# Mutations in a nanobody against a PC4-like domain

The target is the transcriptional coactivator p15 (PC4) C-terminal domain-containing protein from Spirochaetota, and the binder is a nanobody.

Target sequence: MENSQLLGKIGIDENDSQGIKEPIFITLSEFKNYKYLDIRKHYNDNGEWKPTKKGVTMNISQIDDLFEIVKNNREIIENWFKK

Starting nanobody, the first parent: QVQLVESGGGLVQAGGSLRLSCAASGRNFNDYPMGWFRQAPGKEREIVGAIGGGIPQTYYADSVRGRVTISRDYAQNTVYLQMNSLKPEDTAVYYCAADREPGPILYYRAEDYDYWGQGTQVTVSS

This is the structural model for those sequences.
């Protein structure tokens, strides 16, 4: 518990009481000597956000690679979503 | 051939104590999240508590908080549920469950666990 730090939440709409049921939490965490970024859907259980099995973990090198892939393919991604 | 086998159940008077054991085989589960669940007649299976892989982080449901402890015997590939101050409401079949992947994240729903034991009956009499 104390070895984690929430960086942000994706898909939370605080003005919509019927908002997204499984927002994505971005968390710094640690397992054994492994430090990682956890990207994971959470669900609300009586006011408390709890993790689901839907997620991935990334080390710093994987984070850097993800950023480069998204950055280098921005036009392709935008065109995909315009269809 | 993963197997989880619970033992230690039985009949106990209210206020008493029991220690349940979950002996795992077929894989070393020391780094895997594991959980204890229970199911009373006519009710859905509910979480009692969970223990994470590696560093032993634990969770206990509100209905049992303060009265139960989950621990591991790393040498014997075994997880325990120590139950104290038992109440008739604790009467249920108790199940041990394990995640198929190692990691520190605690999971709270029966659907989050892949391996299950056959269960052991705990009956608490008044």
């Amino acid at each position: 518990m104390e070895n984690s730090q929430l960086l942000g939440k994706i898909g939370i709409d605080e003005n919509d009481s019927q908002g997204i049921k499984e927002p994505i939490f971005i968390t710094l965490s640690e397992f054994k000597n492994y430090k990682y970024l956890d990207i994971r859907k959470h669900y609300n259980d009586n006011g408390e956000w709890k993790p689901t099995k839907k997620g991935v973990t990334m080390n710093i090198s994987q984070i850097d690679d993800l950023f480069e892939i998204v950055k280098n393919n921005r036009e392709i991604i935008e065109n995909w979503f315009k269809k | 051939q993963v197997q989880l086998v619970e033992s230690g159940g039985g009949l106990v008077q209210a206020g008493g104590s029991l220690r349940l054991s979950c002996a795992a085989s077929g894989r070393n589960f020391n780094d895997y999240p594991m959980g204890w669940f229970r199911q009373a007649p006519g009710k859905e299976r509910e979480i009692v508590g969970a223990i994470g892989g590696g560093i032993p982080q634990t969770y206990y449901a509100d209905s049992v908080r303060g009265r139960v402890t989950i621990s591991r015997d790393y040498a014997q590939n075994t997880v325990y549920l120590q139950m104290n101050s038992l109440k008739p409401e604790d009467t249920a079949v108790y199940y041990c469950a394990a995640d198929r992947e190692p990691g520190p994240i605690l999971y709270y729903r029966a659907e989050d666990y892949d391996y299950w034991g056959q269960g052991t009956q705990v009956t608490v009499s008044s």

Every structure and every binding outcome here is computed, not measured, so read each effect as a prediction. Residues are numbered sequentially along each chain, not by an antibody scheme.

## 1. Tyr59Phe/Asp112Leu

Explain what Tyr59Phe/Asp112Leu does to the binding of the nanobody. In the parent, Tyr59 in CDR2 only grazes target Lys50. Asp112 in CDR3 packs against target Lys53, and its backbone hydrogen-bonds to that same lysine.

Result: The variant is predicted to impair binding, so the parent stays. The model gives no reliable placement for either new side chain. Leucine removes a negative charge beside a lysine, which may be part of the cost, though the two mutations are not separated.

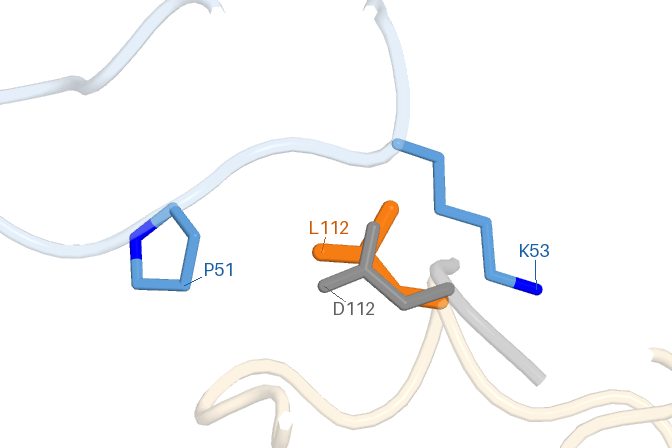
Close-up of Asp112Leu near target Pro51 and Lys53, with the old side chain in gray, the new one in orange and the target's residues in blue. These views use one predicted model apiece and draw its polar contacts as dashes; only those that persist from model to model count as bonds in the text.

## 2. Ala110Pro/Glu111Lys

Can you please tell me, is the Ala110Pro/Glu111Lys variant better, worse, or the same as the parent for binding the target? Both positions lie in CDR3, and neither side chain has a lasting contact with the target.

Result: Better, by prediction, and this variant becomes the new parent. Proline and lysine still make no lasting contact of their own. The one gain is elsewhere: Asp31 in CDR1 now also packs on target Phe31. The contacts do not show how the mutations bring this about, or which of them matters.

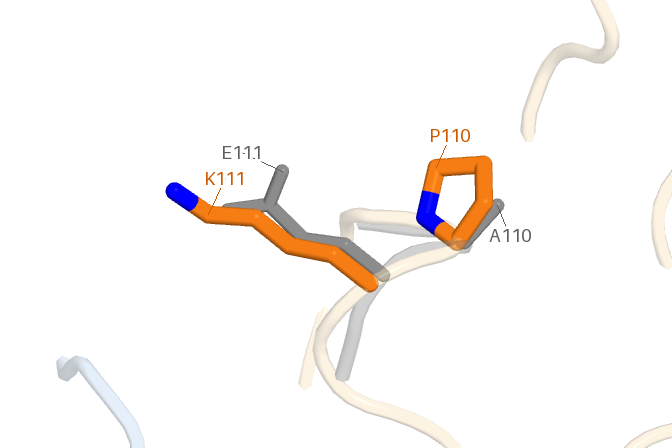
Close-up of Ala110Pro and Glu111Lys, with no target residue close enough to be drawn.

## 3. Gly53Thr/Tyr107Arg

Would the Gly53Thr/Tyr107Arg variant be a stronger or a weaker candidate for binding the target? Gly53 in CDR2 lightly touches target Phe31, while Tyr107 in CDR3 packs on target Lys53.

Result: Much weaker, the prediction suggests, and the parent is kept. The variant's contacts cannot be read with confidence. A likely contributor is charge: arginine puts a second positive group near target Lys53, where tyrosine offered a neutral aromatic ring.

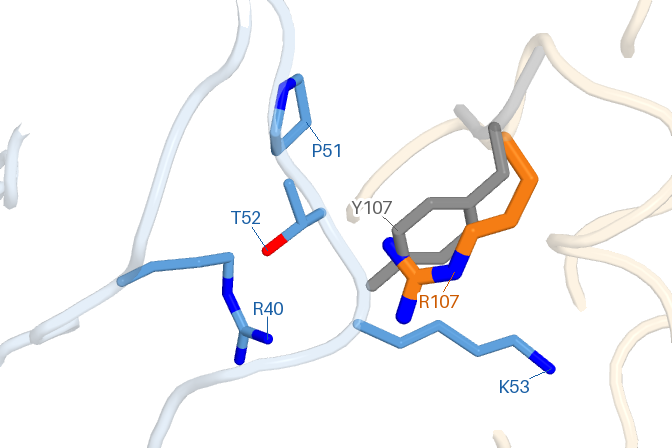
Close-up of Tyr107Arg near target Arg40, Pro51, Thr52 and Lys53.

## 4. Asp31Tyr/Arg109Gln

I am working through a panel of designs and would really appreciate your view: does Asp31Tyr/Arg109Gln make the nanobody stick better to the target? Asp31 in CDR1 forms a salt bridge with target Lys32 and packs on both that lysine and target Phe31. Arg109 in CDR3 packs on target Tyr43.

Result: No, it is predicted to make binding far worse, and the parent remains. No trustworthy pose shows what the new residues touch. Tyrosine cannot replace the salt bridge to Lys32, and glutamine lacks arginine's charge, so either loss could contribute.

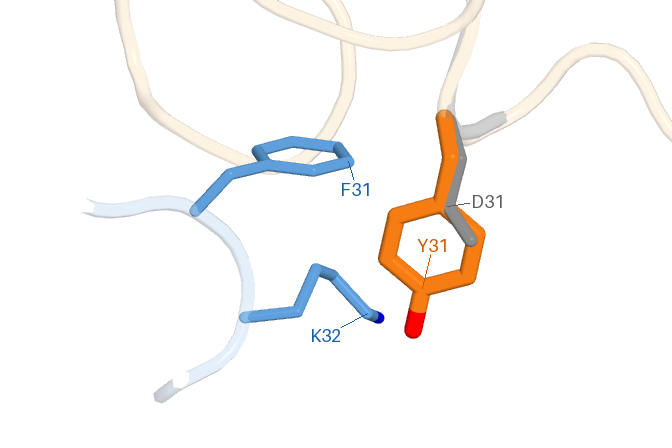
Close-up of Asp31Tyr near target Phe31 and Lys32, with the variant laid onto the earlier design's pose.

## 5. Tyr107Asn/Asp112Glu

Gain, loss or no change from Tyr107Asn/Asp112Glu? Both positions are in CDR3 and both meet target Lys53: Tyr107 by packing, Asp112 by packing and through a backbone hydrogen bond.

Result: A large loss is predicted, and the parent stands. The modelled interface is too uncertain to give new contacts. Glutamate keeps the negative charge at 112, so the smaller, non-aromatic asparagine is a plausible source of trouble, but the pair does not prove it.

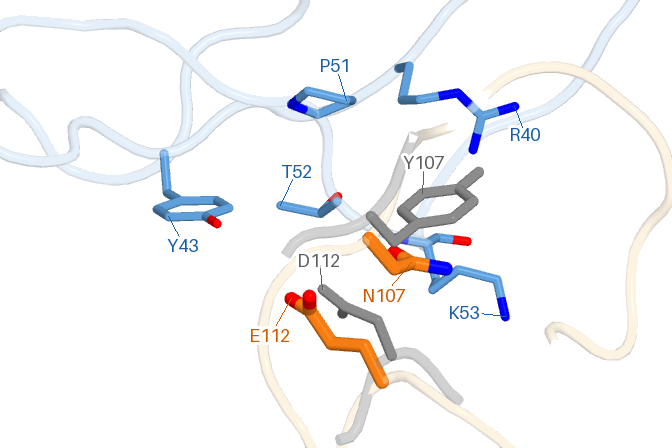
Close-up of Tyr107Asn and Asp112Glu near target Arg40, Tyr43, Pro51, Thr52 and Lys53, with the variant laid onto the earlier design's pose.

## 6. Pro102Glu/Leu106Ile

How does Pro102Glu/Leu106Ile look for binding? Both mutations fall in CDR3. Pro102 makes slight contact with target Phe31, and Leu106 makes slight contact with target Pro51.

Result: Promising: binding is predicted to improve, and this variant becomes the parent. Glu102 now packs on target Phe31 and forms a salt bridge with target Lys32, while Ile106 keeps the same light touch on Pro51. The new pairing of opposite charges probably helps, although the isoleucine's share is unknown.

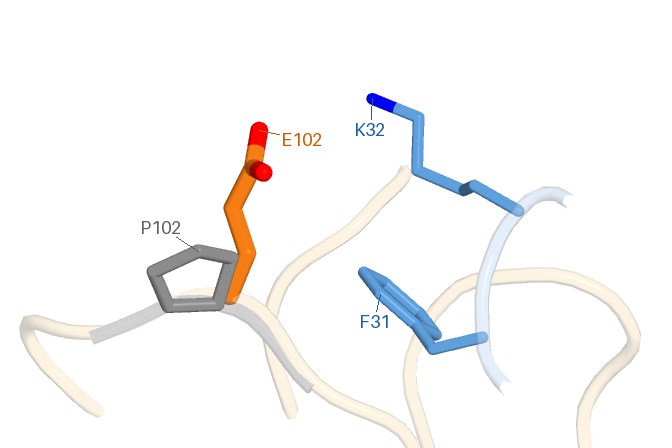
Close-up of Pro102Glu near target Phe31 and Lys32.

## 7. Tyr59Asn/Pro104Thr

Explain what Tyr59Asn/Pro104Thr does to the binding of the nanobody. Tyr59 in CDR2 brushes target Lys50, and Pro104 in CDR3 packs on target Phe31.

Result: It is predicted to leave binding about unchanged, so the parent is retained. Asn59 has no lasting contact, but Thr104 still packs on Phe31. Keeping the more substantial of the two contacts may be why so little changes.

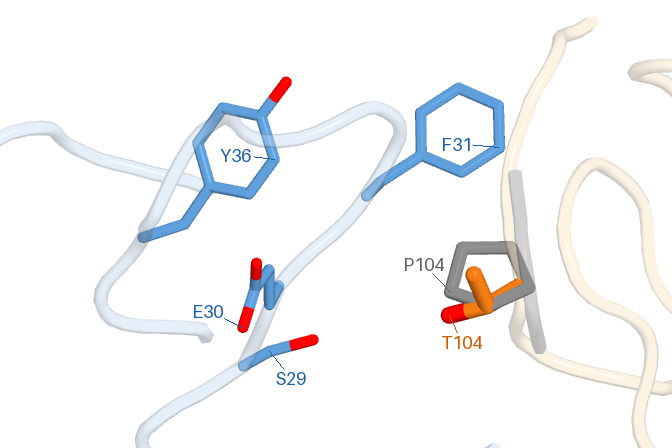
Close-up of Pro104Thr near target Ser29, Glu30, Phe31 and Tyr36.

## 8. Ile106Tyr/Tyr108Glu

Can you please tell me, is the Ile106Tyr/Tyr108Glu variant better, worse, or the same as the parent for binding the target? In CDR3, Ile106 sits lightly against target Pro51, and Tyr108 packs on target Lys50 and Pro51.

Result: Far worse, by prediction, and the parent does not change. The new contacts cannot be assigned with confidence. Glutamate could in principle attract Lys50, yet it gives up tyrosine's aromatic ring, and tyrosine at 106 is much bulkier than isoleucine. Either change might be to blame.

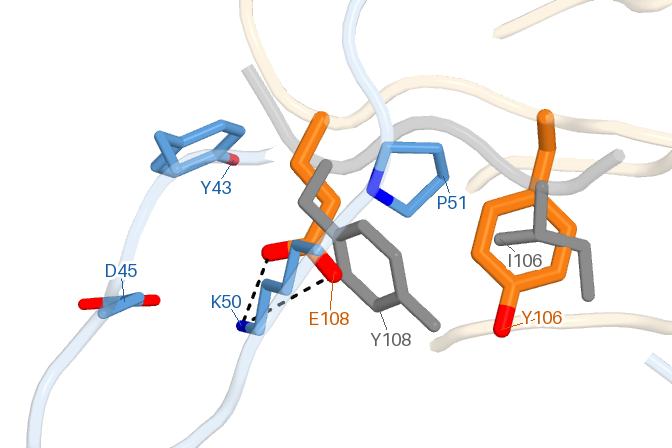
Close-up of Tyr108Glu and Ile106Tyr near target Tyr43, Asp45, Lys50 and Pro51.

## 9. Ile106Ser/Tyr107Glu

Would the Ile106Ser/Tyr107Glu variant be a stronger or a weaker candidate for binding the target? Ile106 again makes only light contact with target Pro51. Its CDR3 neighbour Tyr107 now packs on target Pro51, Thr52 and Lys53.

Result: Far weaker, it is predicted, and the parent holds. The model does not settle on a dependable interface. An acid at 107 has a charge suited to Lys53, so the poor outcome hints that attraction alone does not replace the tyrosine's broad packing.

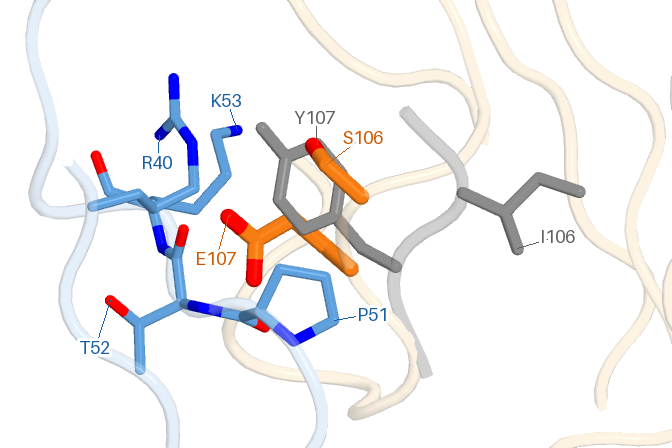
Close-up of Tyr107Glu and Ile106Ser near target Arg40, Pro51, Thr52 and Lys53, with the variant laid onto the earlier design's pose.

## 10. Asp99Ser/Arg109Ser

I would really appreciate your view on another design: does Asp99Ser/Arg109Ser make the nanobody stick better to the target? Both residues are in CDR3. Asp99 forms a salt bridge with target Lys53, and Arg109 packs on target Tyr43.

Result: No, binding is predicted to become far worse, and the parent stays in place. Ser99 has no lasting contact, Ser109 only skims Tyr43, and the backbone hydrogen bond from Asp112 to Lys53 disappears too. Serine is small and uncharged, so it likely cannot do the work of either original residue.

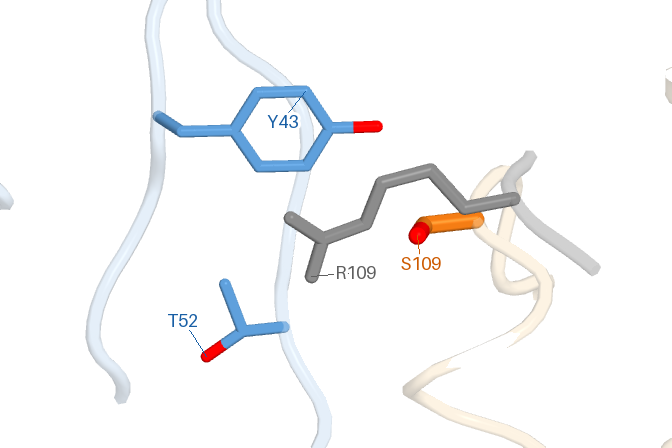
Close-up of Arg109Ser near target Tyr43 and Thr52.

## 11. Gly53Trp/Asp99Glu

Gain, loss or no change from Gly53Trp/Asp99Glu? Gly53 in CDR2 lightly touches target Phe31, and Asp99 in CDR3 holds its salt bridge with target Lys53.

Result: A large loss is predicted, leaving the parent as it was. Trp53 packs on target Phe31 and Lys32, and Glu99 keeps the salt bridge, but Asp31 no longer packs on Phe31. The bulky tryptophan may be displacing Asp31, in which case the added contact comes at a neighbour's expense.

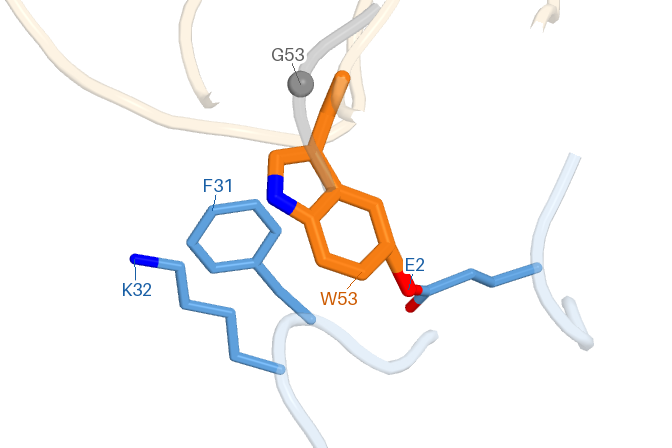
Close-up of Gly53Trp near target Glu2, Phe31 and Lys32.

## 12. Gln57Met/Arg109Glu

How does Gln57Met/Arg109Glu look for binding? Gln57 in CDR2 packs on target Glu2, and Arg109 in CDR3 packs on target Tyr43.

Result: Poor; binding is predicted to deteriorate, and the parent is kept. Met57 has no lasting contact, Glu109 only just reaches Tyr43, and the salt bridge between Asp114 and target Lys53 is gone. Reversing the charge at 109 is a plausible cause, but the loss at 57 may matter as well.

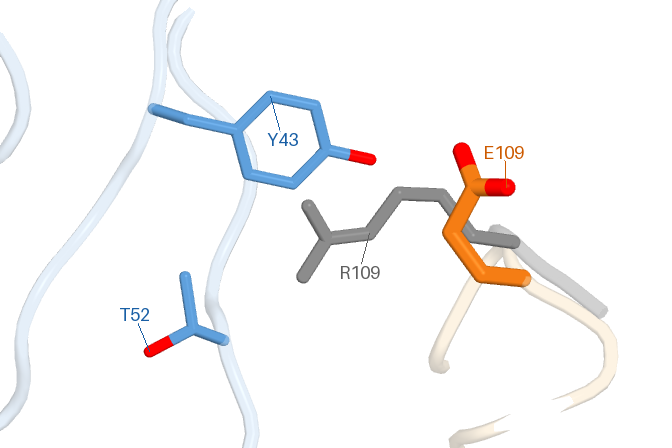
Close-up of Arg109Glu near target Tyr43 and Thr52.

## 13. Tyr59Trp/Ile105Arg

Explain what Tyr59Trp/Ile105Arg does to the binding of the nanobody. Tyr59 in CDR2 grazes target Lys50, while Ile105 in CDR3 packs on target Arg40 and Pro51.

Result: Binding is predicted to stay about the same, so the parent is not replaced. Trp59 still grazes Lys50. Arg105 keeps both packing contacts and adds a salt bridge with target Asp38, but it also lies close to Arg40, which has the same charge. Attraction and repulsion may roughly cancel.

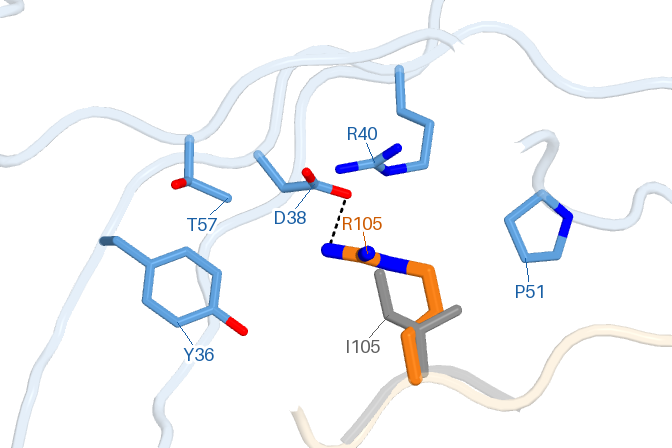
Close-up of Ile105Arg near target Tyr36, Asp38, Arg40, Pro51 and Thr57.

## 14. Asp31Glu/Tyr107His

Can you please tell me, is the Asp31Glu/Tyr107His variant better, worse, or the same as the parent for binding the target? Asp31 in CDR1 packs on target Phe31 and Lys32 and forms a salt bridge with Lys32. Tyr107 in CDR3 packs on target Pro51, Thr52 and Lys53.

Result: Far worse, by prediction, and the parent is unchanged. Glu31 packs only on Lys32, without the salt bridge, and His107 packs only on Lys53. Both are conservative swaps on paper, yet each holds less of the target, perhaps because side-chain size matters at these positions as well as charge or aromaticity.

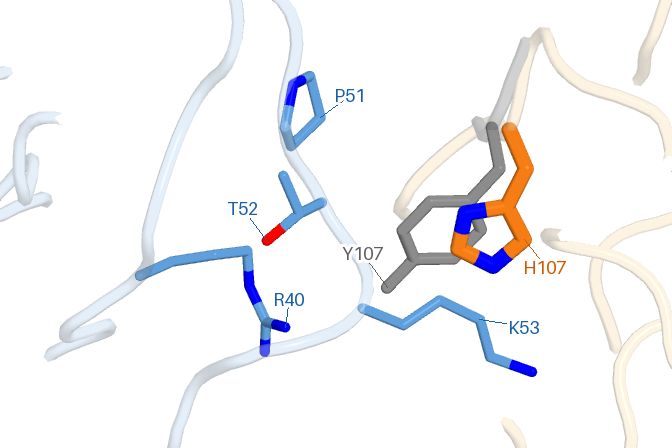
Close-up of Tyr107His near target Arg40, Pro51, Thr52 and Lys53.

## 15. Tyr59Val/Tyr108Val

Would the Tyr59Val/Tyr108Val variant be a stronger or a weaker candidate for binding the target? Tyr59 in CDR2 barely reaches target Lys50. Tyr108 in CDR3 packs on target Lys50 and Pro51.

Result: Weaker, the prediction says, and the parent remains. Val59 has no lasting contact, and Val108 packs on Lys50 but no longer on Pro51. Valine is smaller than tyrosine and has no ring, so reduced packing is the likely reason.

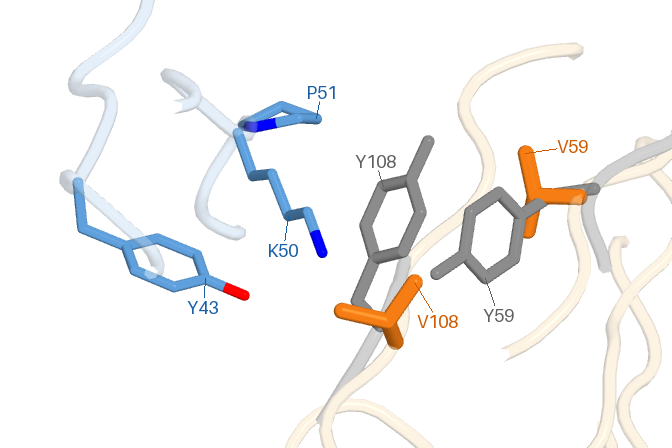
Close-up of Tyr108Val and Tyr59Val near target Tyr43, Lys50 and Pro51.

## 16. Gly53Phe/Arg109Ile

One more view, please: does Gly53Phe/Arg109Ile make the nanobody stick better to the target? Gly53 in CDR2 sits lightly against target Phe31, and Arg109 in CDR3 packs on target Tyr43.

Result: No, it is predicted to make binding far worse, and the parent stands. The model offers no firm contacts for either replacement. Phenylalanine is far larger than glycine, and isoleucine discards arginine's charge, so both mutations are suspects.

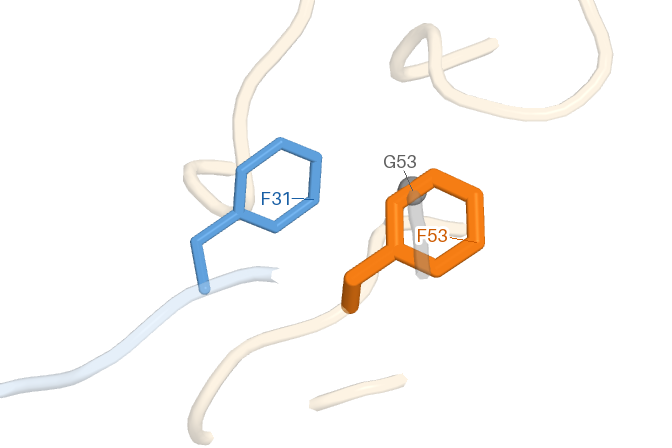
Close-up of Gly53Phe near target Phe31.

## 17. Tyr32His/Tyr59Asn

Gain, loss or no change from Tyr32His/Tyr59Asn? Tyr32 in CDR1 has no lasting contact with the target, and Tyr59 in CDR2 only brushes target Lys50.

Result: A gain is predicted, and this variant replaces the parent. His32 still has no lasting contact, and Asn59 now lightly touches target Glu48 instead of Lys50. These differences are too slight to explain the improvement, and neither mutation can be given the credit.

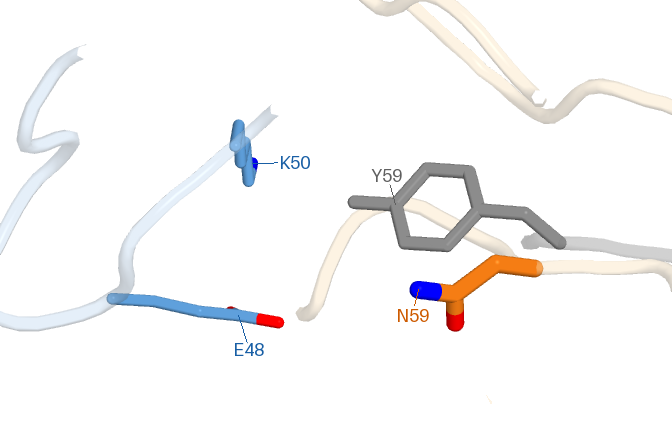
Close-up of Tyr59Asn near target Glu48 and Lys50.

## The best design and what this target wants

The Tyr32His/Tyr59Asn variant is the overall best. It also carries Ala110Pro, Glu111Lys, Pro102Glu and Leu106Ile, and it is predicted to bind far better than the starting nanobody, through an interface modelled with moderate confidence.

Final nanobody: QVQLVESGGGLVQAGGSLRLSCAASGRNFNDHPMGWFRQAPGKEREIVGAIGGGIPQTNYADSVRGRVTISRDYAQNTVYLQMNSLKPEDTAVYYCAADREEGPIIYYRPKDYDYWGQGTQVTVSS

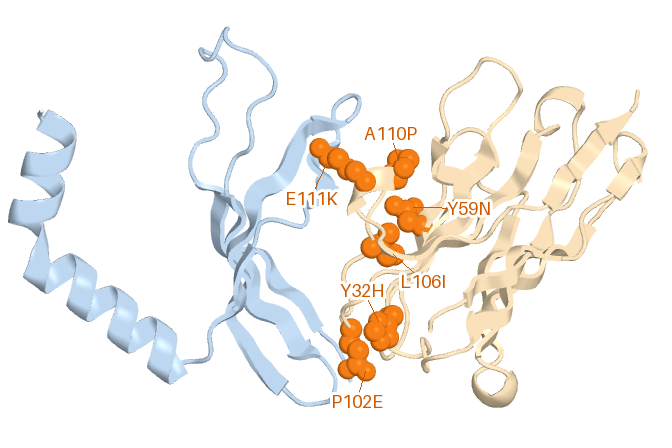
The whole final complex, with the target in pale blue, the binder in pale orange and the side chains that differ from the start as orange spheres.

The predictions favor acids facing the target's lysines. Asp31 and Glu102 pair with target Lys32, and Asp99 pairs with Lys53, where Asp112 adds packing and a backbone hydrogen bond. Acidity alone does not seem to be enough: variants with glutamate at 31, 99 or 112 all rank far worse, though always alongside a second mutation.

They also favor keeping tyrosine at 107 and 108, against target Lys50, Pro51, Thr52 and Lys53. Arginine, asparagine, glutamate and histidine at 107 all appear in far worse variants, as does glutamate at 108; valine at 108 appears in a worse one. Arg109, packed on target Tyr43, looks similarly demanding, since glutamine, serine, glutamate and isoleucine all come with losses. Position 53 of the binder seems best left as glycine, because threonine, tryptophan and phenylalanine each accompany a large loss. At 106, a light contact with target Pro51, isoleucine fits the best design, while tyrosine and serine appear in far worse ones.

Some positions look more forgiving. Threonine at 104 still packs on target Phe31, and arginine at 105 still packs on Arg40 and Pro51, both with binding predicted to hold about level. Position 59 accepts asparagine or tryptophan without a predicted loss, while its phenylalanine and valine variants rank worse with partners that may be responsible.

The thing to avoid, then, is trading away the CDR3 tyrosines, Arg109 or the lysine-facing aspartates, or adding bulk at Gly53. Because mutations were made in pairs, each of these lessons is a well-supported suspicion, not an isolated effect.